Nanobody Recognition of a Bacterial Cupin Domain

The target was a bacterial cupin domain-containing protein, and the binder was a 124-residue nanobody. All structures and binding outcomes described here were predicted by computer, not measured.

Target sequence: MRFVHHPAATVTGPLQPKGQRPGADSGDPQISSVAFDAPDDVRVGVWQCEPGGWPVRNRPDTETCYILSGRATITDAATGDRYEVVAGDVIVQPKGWSGRWDVTETVRKVYSIGVPAADG

Starting nanobody: QVQLQQSGGGLVQAGGSLRLSCAASGRTLSSYPNGWFRQAPGKEREFVGGIAWGGRYITYADSVRGRFTISRDDAKATVYLQMNSLKPEDTAVYYCATPKFDYDWLEEDYFDIWGQGTQVTVSS

The two are predicted to dock like this:
Amino acid sequence: MRFVHHPAATVTGPLQPKGQRPGADSGDPQISSVAFDAPDDVRVGVWQCEPGGWPVRNRPDTETCYILSGRATITDAATGDRYEVVAGDVIVQPKGWSGRWDVTETVRKVYSIGVPAADG
Amino acid sequence: QVQLQQSGGGLVQAGGSLRLSCAASGRTLSSYPNGWFRQAPGKEREFVGGIAWGGRYITYADSVRGRFTISRDDAKATVYLQMNSLKPEDTAVYYCATPKFDYDWLEEDYFDIWGQGTQVTVSS
């Protein structure tokens, strides 16, 4: 897989509706997303979600995100710590992580999900 | 209408192997993620492993990594879970699942379509 470039217009442009965020327990958080062409060992795309909340249970993978716009509170289940997430932030939700998202202003993010390297 | 039909479970001695099958009807598997989950008596259902991104991404729960392998046969529209070095702690009902949409995420909540479940019992 060679170098891949997705111009800003594809990051800020239209997304495909994907319905209510599954597992939502507050609000009606509607998600939309587009996956980008990327190397085989990573998945990259854009995700957007309207206000609402849901729990995250024991993530199966690690996701790194850059927040383009919006606002959410993320709560870590292990520590009880709360984080106000806004545009410009980078967050990492590691494999095994549990917590919750509460979106208060529609969030748009760029995400990257990778496969851990086999070597140490 | 997407349906998942599971097979391949049963009783096996500790250290043994089993292969579970999950055959899909009404869908080509290659475009959608597939997940394996399990639920032991008295416990919450947990993620075992998943395959996504046209088969390019496979991940496993830490408790089964190195012992279980997911594979897929697109011509037969079937996903497999090969379980080796089985332990009594692996005793559970195993479920295969797939979402309605081509999501990039393998979190359980994304999976809307579930197989009927297959009992695996590992005796000491």

Residues are numbered sequentially along each chain, without an antibody numbering scheme. Every edit was made in the nanobody.

The starting design leaned heavily on its CDR3 loop, where Asp104, Glu107 and Asp109 formed salt bridges with target arginines. In the same loop, Trp105 lay against the target's Trp47 and Tyr111, Phe101 and Tyr103 met its Lys18, and Tyr110 covered its Arg21 and Pro22. From CDR2, Trp53, Arg56 and Tyr57 reached the target's Val42, Asp40 and Val115, respectively, while the framework touched its Pro60 and Lys95. This design was the first lead.

1. Glutamate 107 to glycine was predicted to bind far worse than the starting design. This CDR3 glutamate had formed salt bridges with the target's Arg21 and Arg59, and without it no reliable pose emerged. Glycine removes the charge and loosens the backbone, and either could explain the loss.

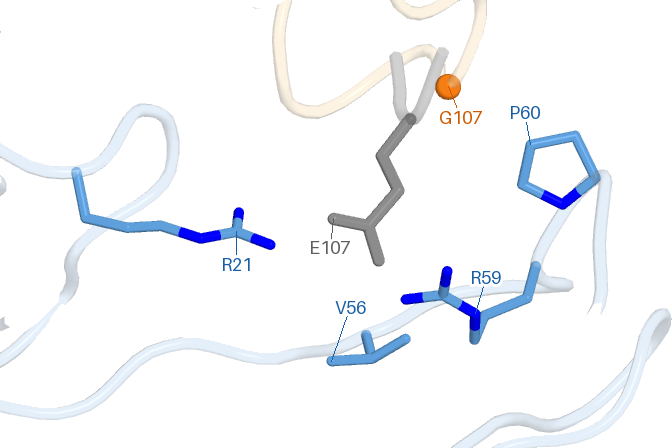
Glutamate 107 to glycine near the target's Arg21 and Arg59, with the old side chain in gray, the new residue in orange and target residues in blue. These views use one predicted model apiece and draw its polar contacts as dashes; the text goes by what most predictions agree on, which may be fewer bonds.

2. The next design combined glutamate 107 to serine, aspartate 109 to glycine and tyrosine 110 to lysine, and binding was likely to be much looser in the model. Its placement was uncertain. The acids had paired with the target's Arg21, Arg59 and Arg57, and the tyrosine had rested on Arg21 and Pro22. Removing negative charge while adding a lysine probably suited this basic surface poorly.

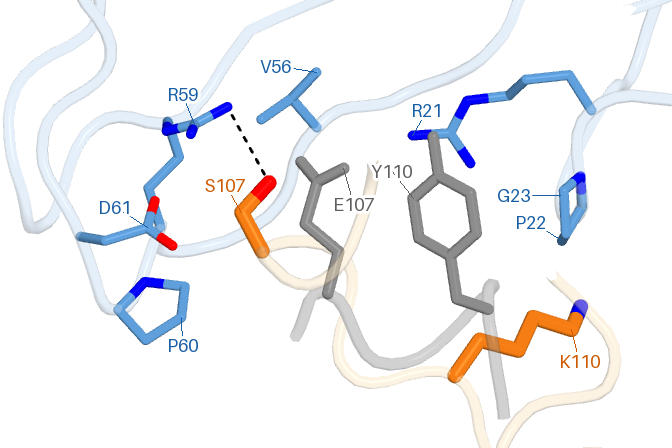
Glutamate 107 to serine and tyrosine 110 to lysine near the target's Arg21, Pro22 and Arg59.

3. With tyrosine 57 to methionine, aspartate 102 to threonine and leucine 106 to isoleucine, computed binding dropped sharply. Tyr57 had leaned on the target's Val115, while the other residues only grazed its Lys18 and Pro60. No dependable pose was found, and these modest contacts did not explain the size of the loss.

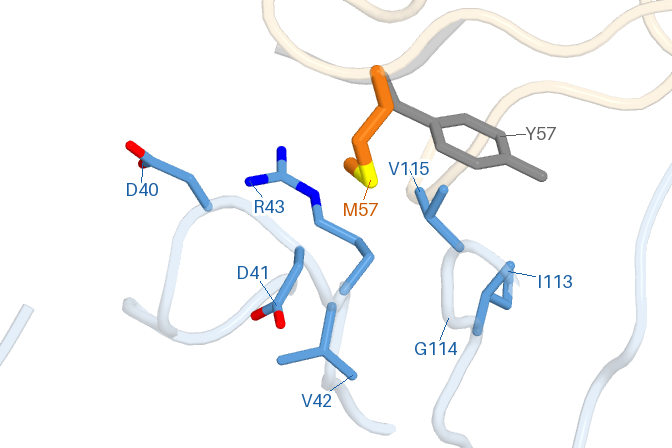
Tyrosine 57 to methionine, overlaid on the earlier pose, near the target's Arg43 and Val115.

4. Tryptophan 105 to phenylalanine gave a better predicted binder and became the current lead. The phenyl ring gave up a hydrogen bond to the target's Glu63 but stayed against Trp47 and Tyr111 and also reached Ile113. The smaller ring may have fitted this hydrophobic strand surface more easily. In CDR2, Trp53 moved from the target's Val42 and Arg43 to Ala35, and Tyr57 gained contact with its Ile113 and Gly114.

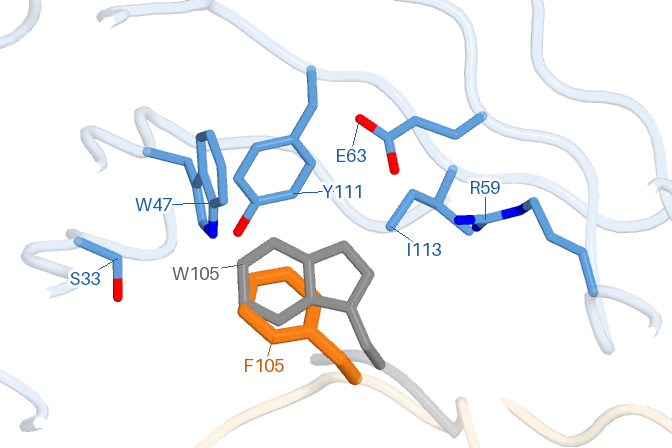
Tryptophan 105 to phenylalanine among the target's Trp47, Glu63, Tyr111 and Ile113.

5. After phenylalanine 101 to leucine and tyrosine 110 to arginine, predicted affinity stood far below that of the current lead. The rings had covered the target's Lys18 and Gly19, and its Arg21 and Pro22, respectively. The variant had no trustworthy pose. An arginine facing Arg21 could have been repelled, though neither edit was tested alone.

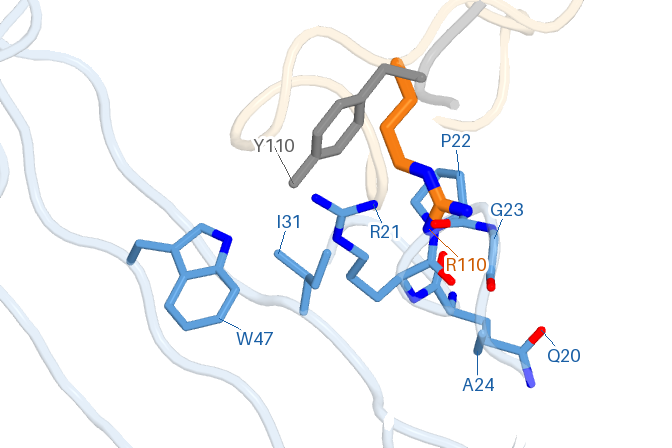
Tyrosine 110 to arginine, overlaid on the earlier pose, near the target's Arg21 and Pro22.

6. Phenylalanine 101 to glutamate with phenylalanine 105 to arginine was computed to be better than the current lead, and replaced it. Glu101 kept contact with the target's Lys18 and formed a salt bridge to it, as the binder's Asp102 lost its own. Arg105 left the target's Trp47 and Tyr111, retained Ile113 and paired with Glu63, despite the nearby positive charges of Arg59 and Lys109. The new charge pairs may have outweighed the lost aromatic packing.

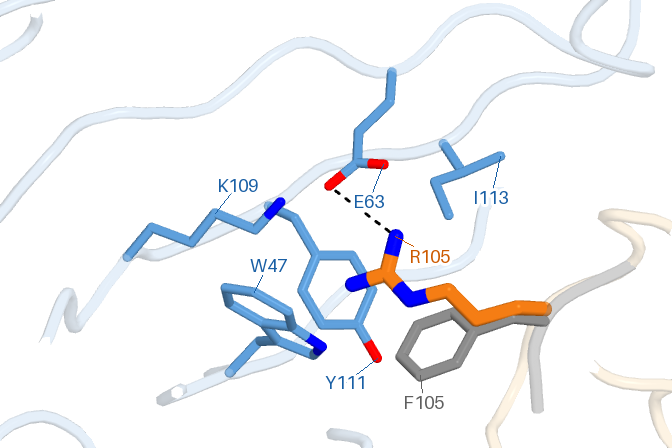
Phenylalanine 105 to arginine near the target's Glu63, Lys109 and Ile113.

7. According to the prediction, a design with tyrosine 57 to lysine, arginine 105 to valine and glutamate 107 to tyrosine bound far worse than the current lead. It could not be placed reliably. The edits removed a ring lying across the target's Asp41, Arg43, Gly114 and Val115, along with the charges that paired with its Glu63, Arg21 and Arg59. Losing Glu107 had already proved costly on its own.

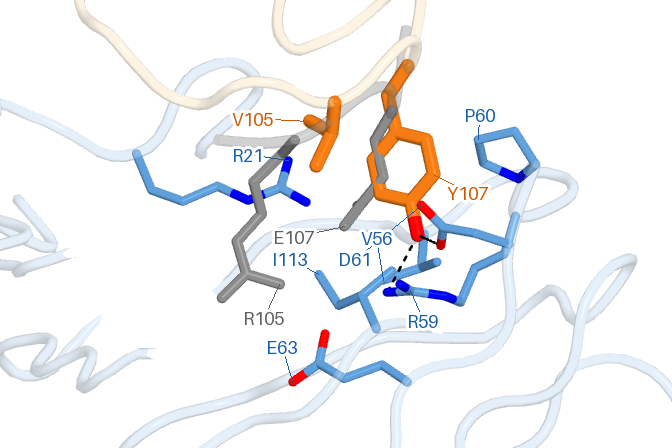
Glutamate 107 to tyrosine and arginine 105 to valine near the target's Arg21, Arg59, Glu63 and Ile113.

8. Arginine 105 to phenylalanine with aspartate 109 to serine was modelled as a likely looser binder than the current lead. Phe105 regained the target's Trp47 and Tyr111 but could not pair with Glu63. Ser109 offered the target's Arg21 a hydrogen bond in place of a salt bridge and no longer touched Pro22 or Gly23. The restored packing apparently did not repay these losses, and the lead was kept.

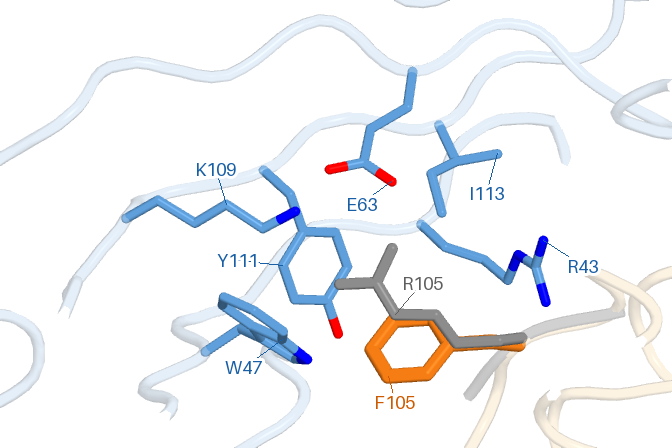
Arginine 105 to phenylalanine near the target's Trp47, Glu63 and Tyr111.

9. With tyrosine 103 to isoleucine, arginine 105 to phenylalanine and aspartate 109 to serine, predicted binding rose, and all three edits passed into the current lead. Only position 103 distinguished this design from the previous one, so isoleucine made the difference in this setting. Tyr103 had touched the target's Lys18 and Pro22, whereas Ile103 touched Lys18 alone. A compact hydrophobic side chain may have let the binder settle differently: its Tyr57 gained a hydrogen bond to the backbone of the target's Gly114, and its Thr59 met Pro60, although Glu101 and Glu107 lost their salt bridges to Lys18 and Arg59.

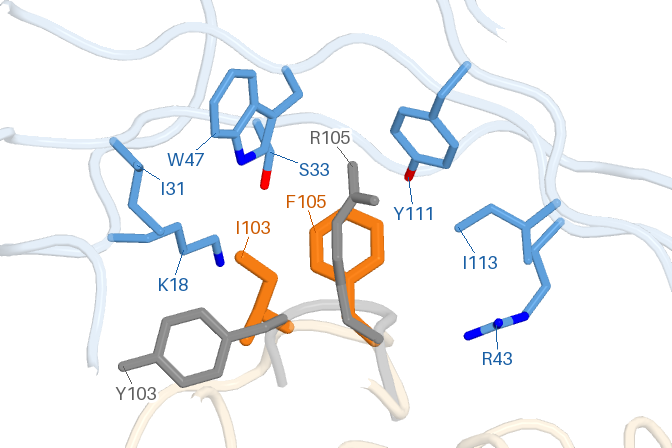
Arginine 105 to phenylalanine and tyrosine 103 to isoleucine near the target's Lys18, Trp47 and Tyr111.

10. Isoleucine 103 to threonine made a much poorer binder in the prediction. Threonine held no lasting contact with the target, and the binder's Glu101 also slipped off the target's Lys18. New contacts from Asp104 to the target's Arg43 and Tyr111 did not compensate. Being shorter and more polar, threonine was probably ill suited to covering the hydrocarbon stem of the lysine.

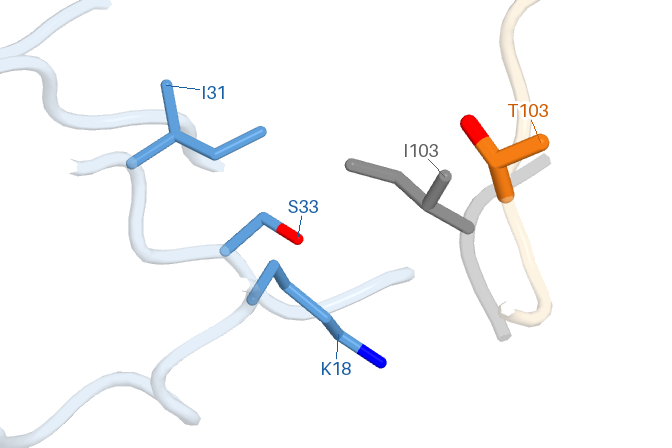
Isoleucine 103 to threonine near the target's Lys18, Ile31 and Ser33.

11. Following leucine 106 to lysine and serine 109 to threonine, expected affinity lay well below that of the current lead, with no credible pose. Leu106 had rested on the target's Pro60, and Ser109 had hydrogen-bonded to its Arg21. A lysine among the target's arginines was a plausible cause, but crowding by threonine's extra methyl group could not be excluded.

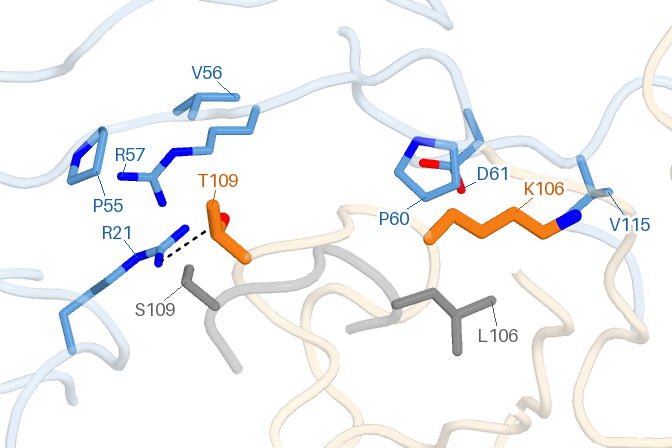
Leucine 106 to lysine and serine 109 to threonine near the target's Arg21, Arg57 and Pro60.

12. Threonine 59 to phenylalanine, isoleucine 103 to glutamine and aspartate 104 to arginine together came out far worse in the calculation. The pose was unresolved. The edits removed a hydroxyl group beside the backbone of the target's Pro60, put a polar group at its Lys18 and reversed the charge that had paired with its Arg43. Any of these could have contributed.

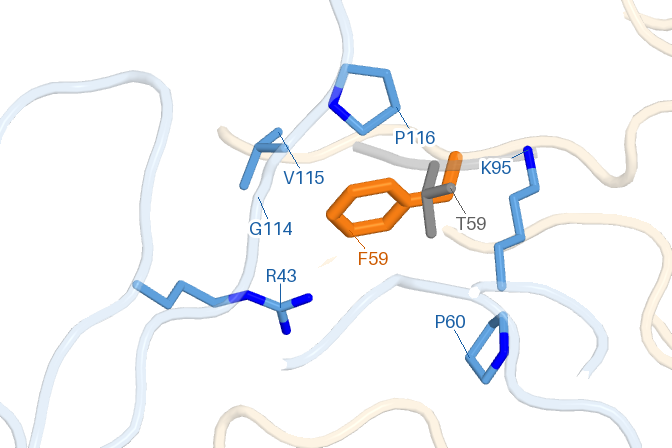
Threonine 59 to phenylalanine near the target's Pro60 and Lys95.

13. According to the prediction, tyrosine 57 to leucine with isoleucine 103 to leucine bound about as well as the current lead, which was retained. Leu103 preserved the contact with the target's Lys18. Leu57 kept the target's Gly114 and Val115 but lost the tyrosine's hydrogen bonds and its reach to Asp41, Arg43 and Ile113. Hydrophobic contact therefore seemed sufficient at both positions when they were changed together.

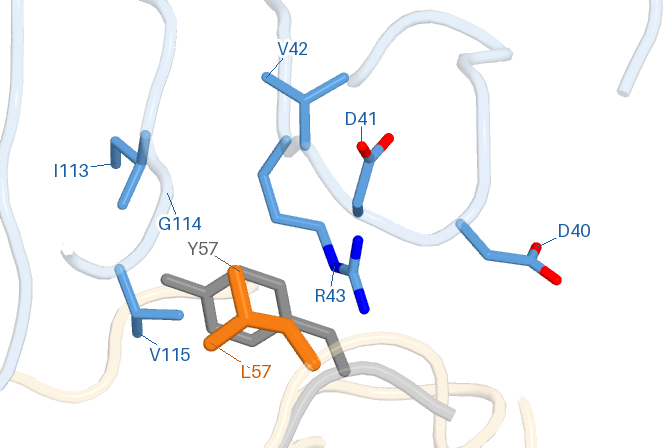
Tyrosine 57 to leucine near the target's Arg43, Gly114 and Val115.

14. A design with tyrosine 57 to glutamate, aspartate 102 to glutamate and leucine 106 to phenylalanine was modelled as likely to bind much more loosely. No convincing pose remained. Glu57 may have been repelled by the target's Asp41 and Asp61, both former partners of the tyrosine. The larger side chains at 102 and 106 could also have disturbed contacts with the target's Lys18 and Pro60.

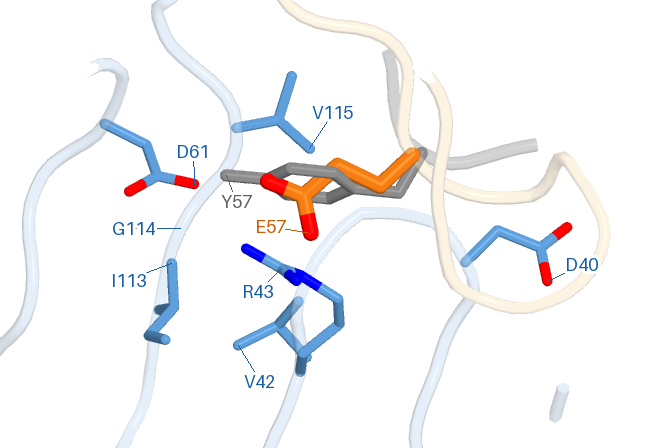
Tyrosine 57 to glutamate, overlaid on the earlier pose, near the target's Asp40, Asp61 and Val115.

15. Given tyrosine 57 to serine and glutamate 101 to arginine, computed binding fell. Ser57 hydrogen-bonded to the target's Arg43 and touched Val115, but covered much less surface than tyrosine. Arg101 hydrogen-bonded to the backbone of the target's Lys18 while bringing a like charge near it. The binder's Asp104 also lost its salt bridge to Arg43, and its Thr59 left Pro60, suggesting a wider loosening.

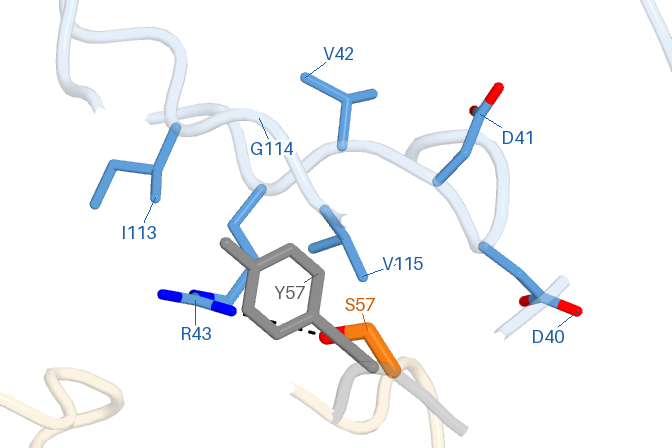
Tyrosine 57 to serine near the target's Arg43, Gly114 and Val115.

16. Isoleucine 58 to leucine with glutamate 108 to glutamine yielded a far weaker predicted binder. Position 58 in CDR2 only brushed the target before and after. Glu108 had formed a salt bridge with the target's Arg57, which neutral Gln108 scarcely reached. That loss was the more evident explanation, though the edits were not separated and CDR2 contacts also shifted.

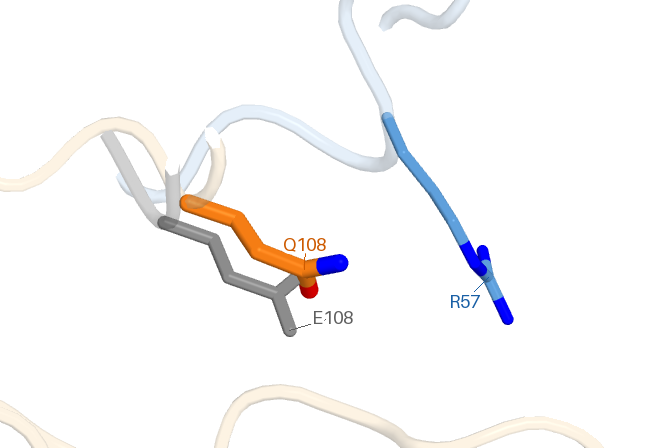
Glutamate 108 to glutamine beside the target's Arg57.

The best design overall was design 9, which had a confidently modelled interface and was predicted to bind far better than the start. It carried phenylalanine 101 to glutamate, tyrosine 103 to isoleucine, tryptophan 105 to phenylalanine and aspartate 109 to serine.

Final nanobody: QVQLQQSGGGLVQAGGSLRLSCAASGRTLSSYPNGWFRQAPGKEREFVGGIAWGGRYITYADSVRGRFTISRDDAKATVYLQMNSLKPEDTAVYYCATPKEDIDFLEESYFDIWGQGTQVTVSS

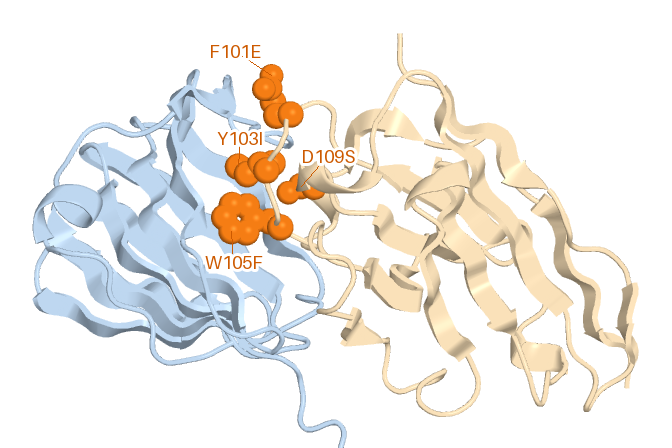
The final complex, with the target in pale blue, the nanobody in pale orange and side chains that differ from the start as orange spheres.

For this target, the predictions favored an acidic CDR3 with well-fitted hydrophobic side chains. The clearest evidence supported the binder's Glu107, facing the target's Arg21, and an aliphatic residue at 103, isoleucine or probably leucine, against its Lys18. Binder position 105 did better with phenylalanine than tryptophan on the target's Trp47, Tyr111 and Ile113, while arginine paired with Glu63 was a workable alternative.

Designs with combined edits gave weaker support for keeping Asp104 and Glu108 opposite the target's Arg43 and Arg57, Leu106 on its Pro60, Tyr110 on its Arg21 and Pro22, and tyrosine or leucine at 57 against its Gly114 and Val115. The predictions disfavored removing the acid at 107 or placing a small polar residue at 103. Designs that put a charge at 57, or a positive charge at 101, 104, 106 or 110, were also all predicted to bind worse.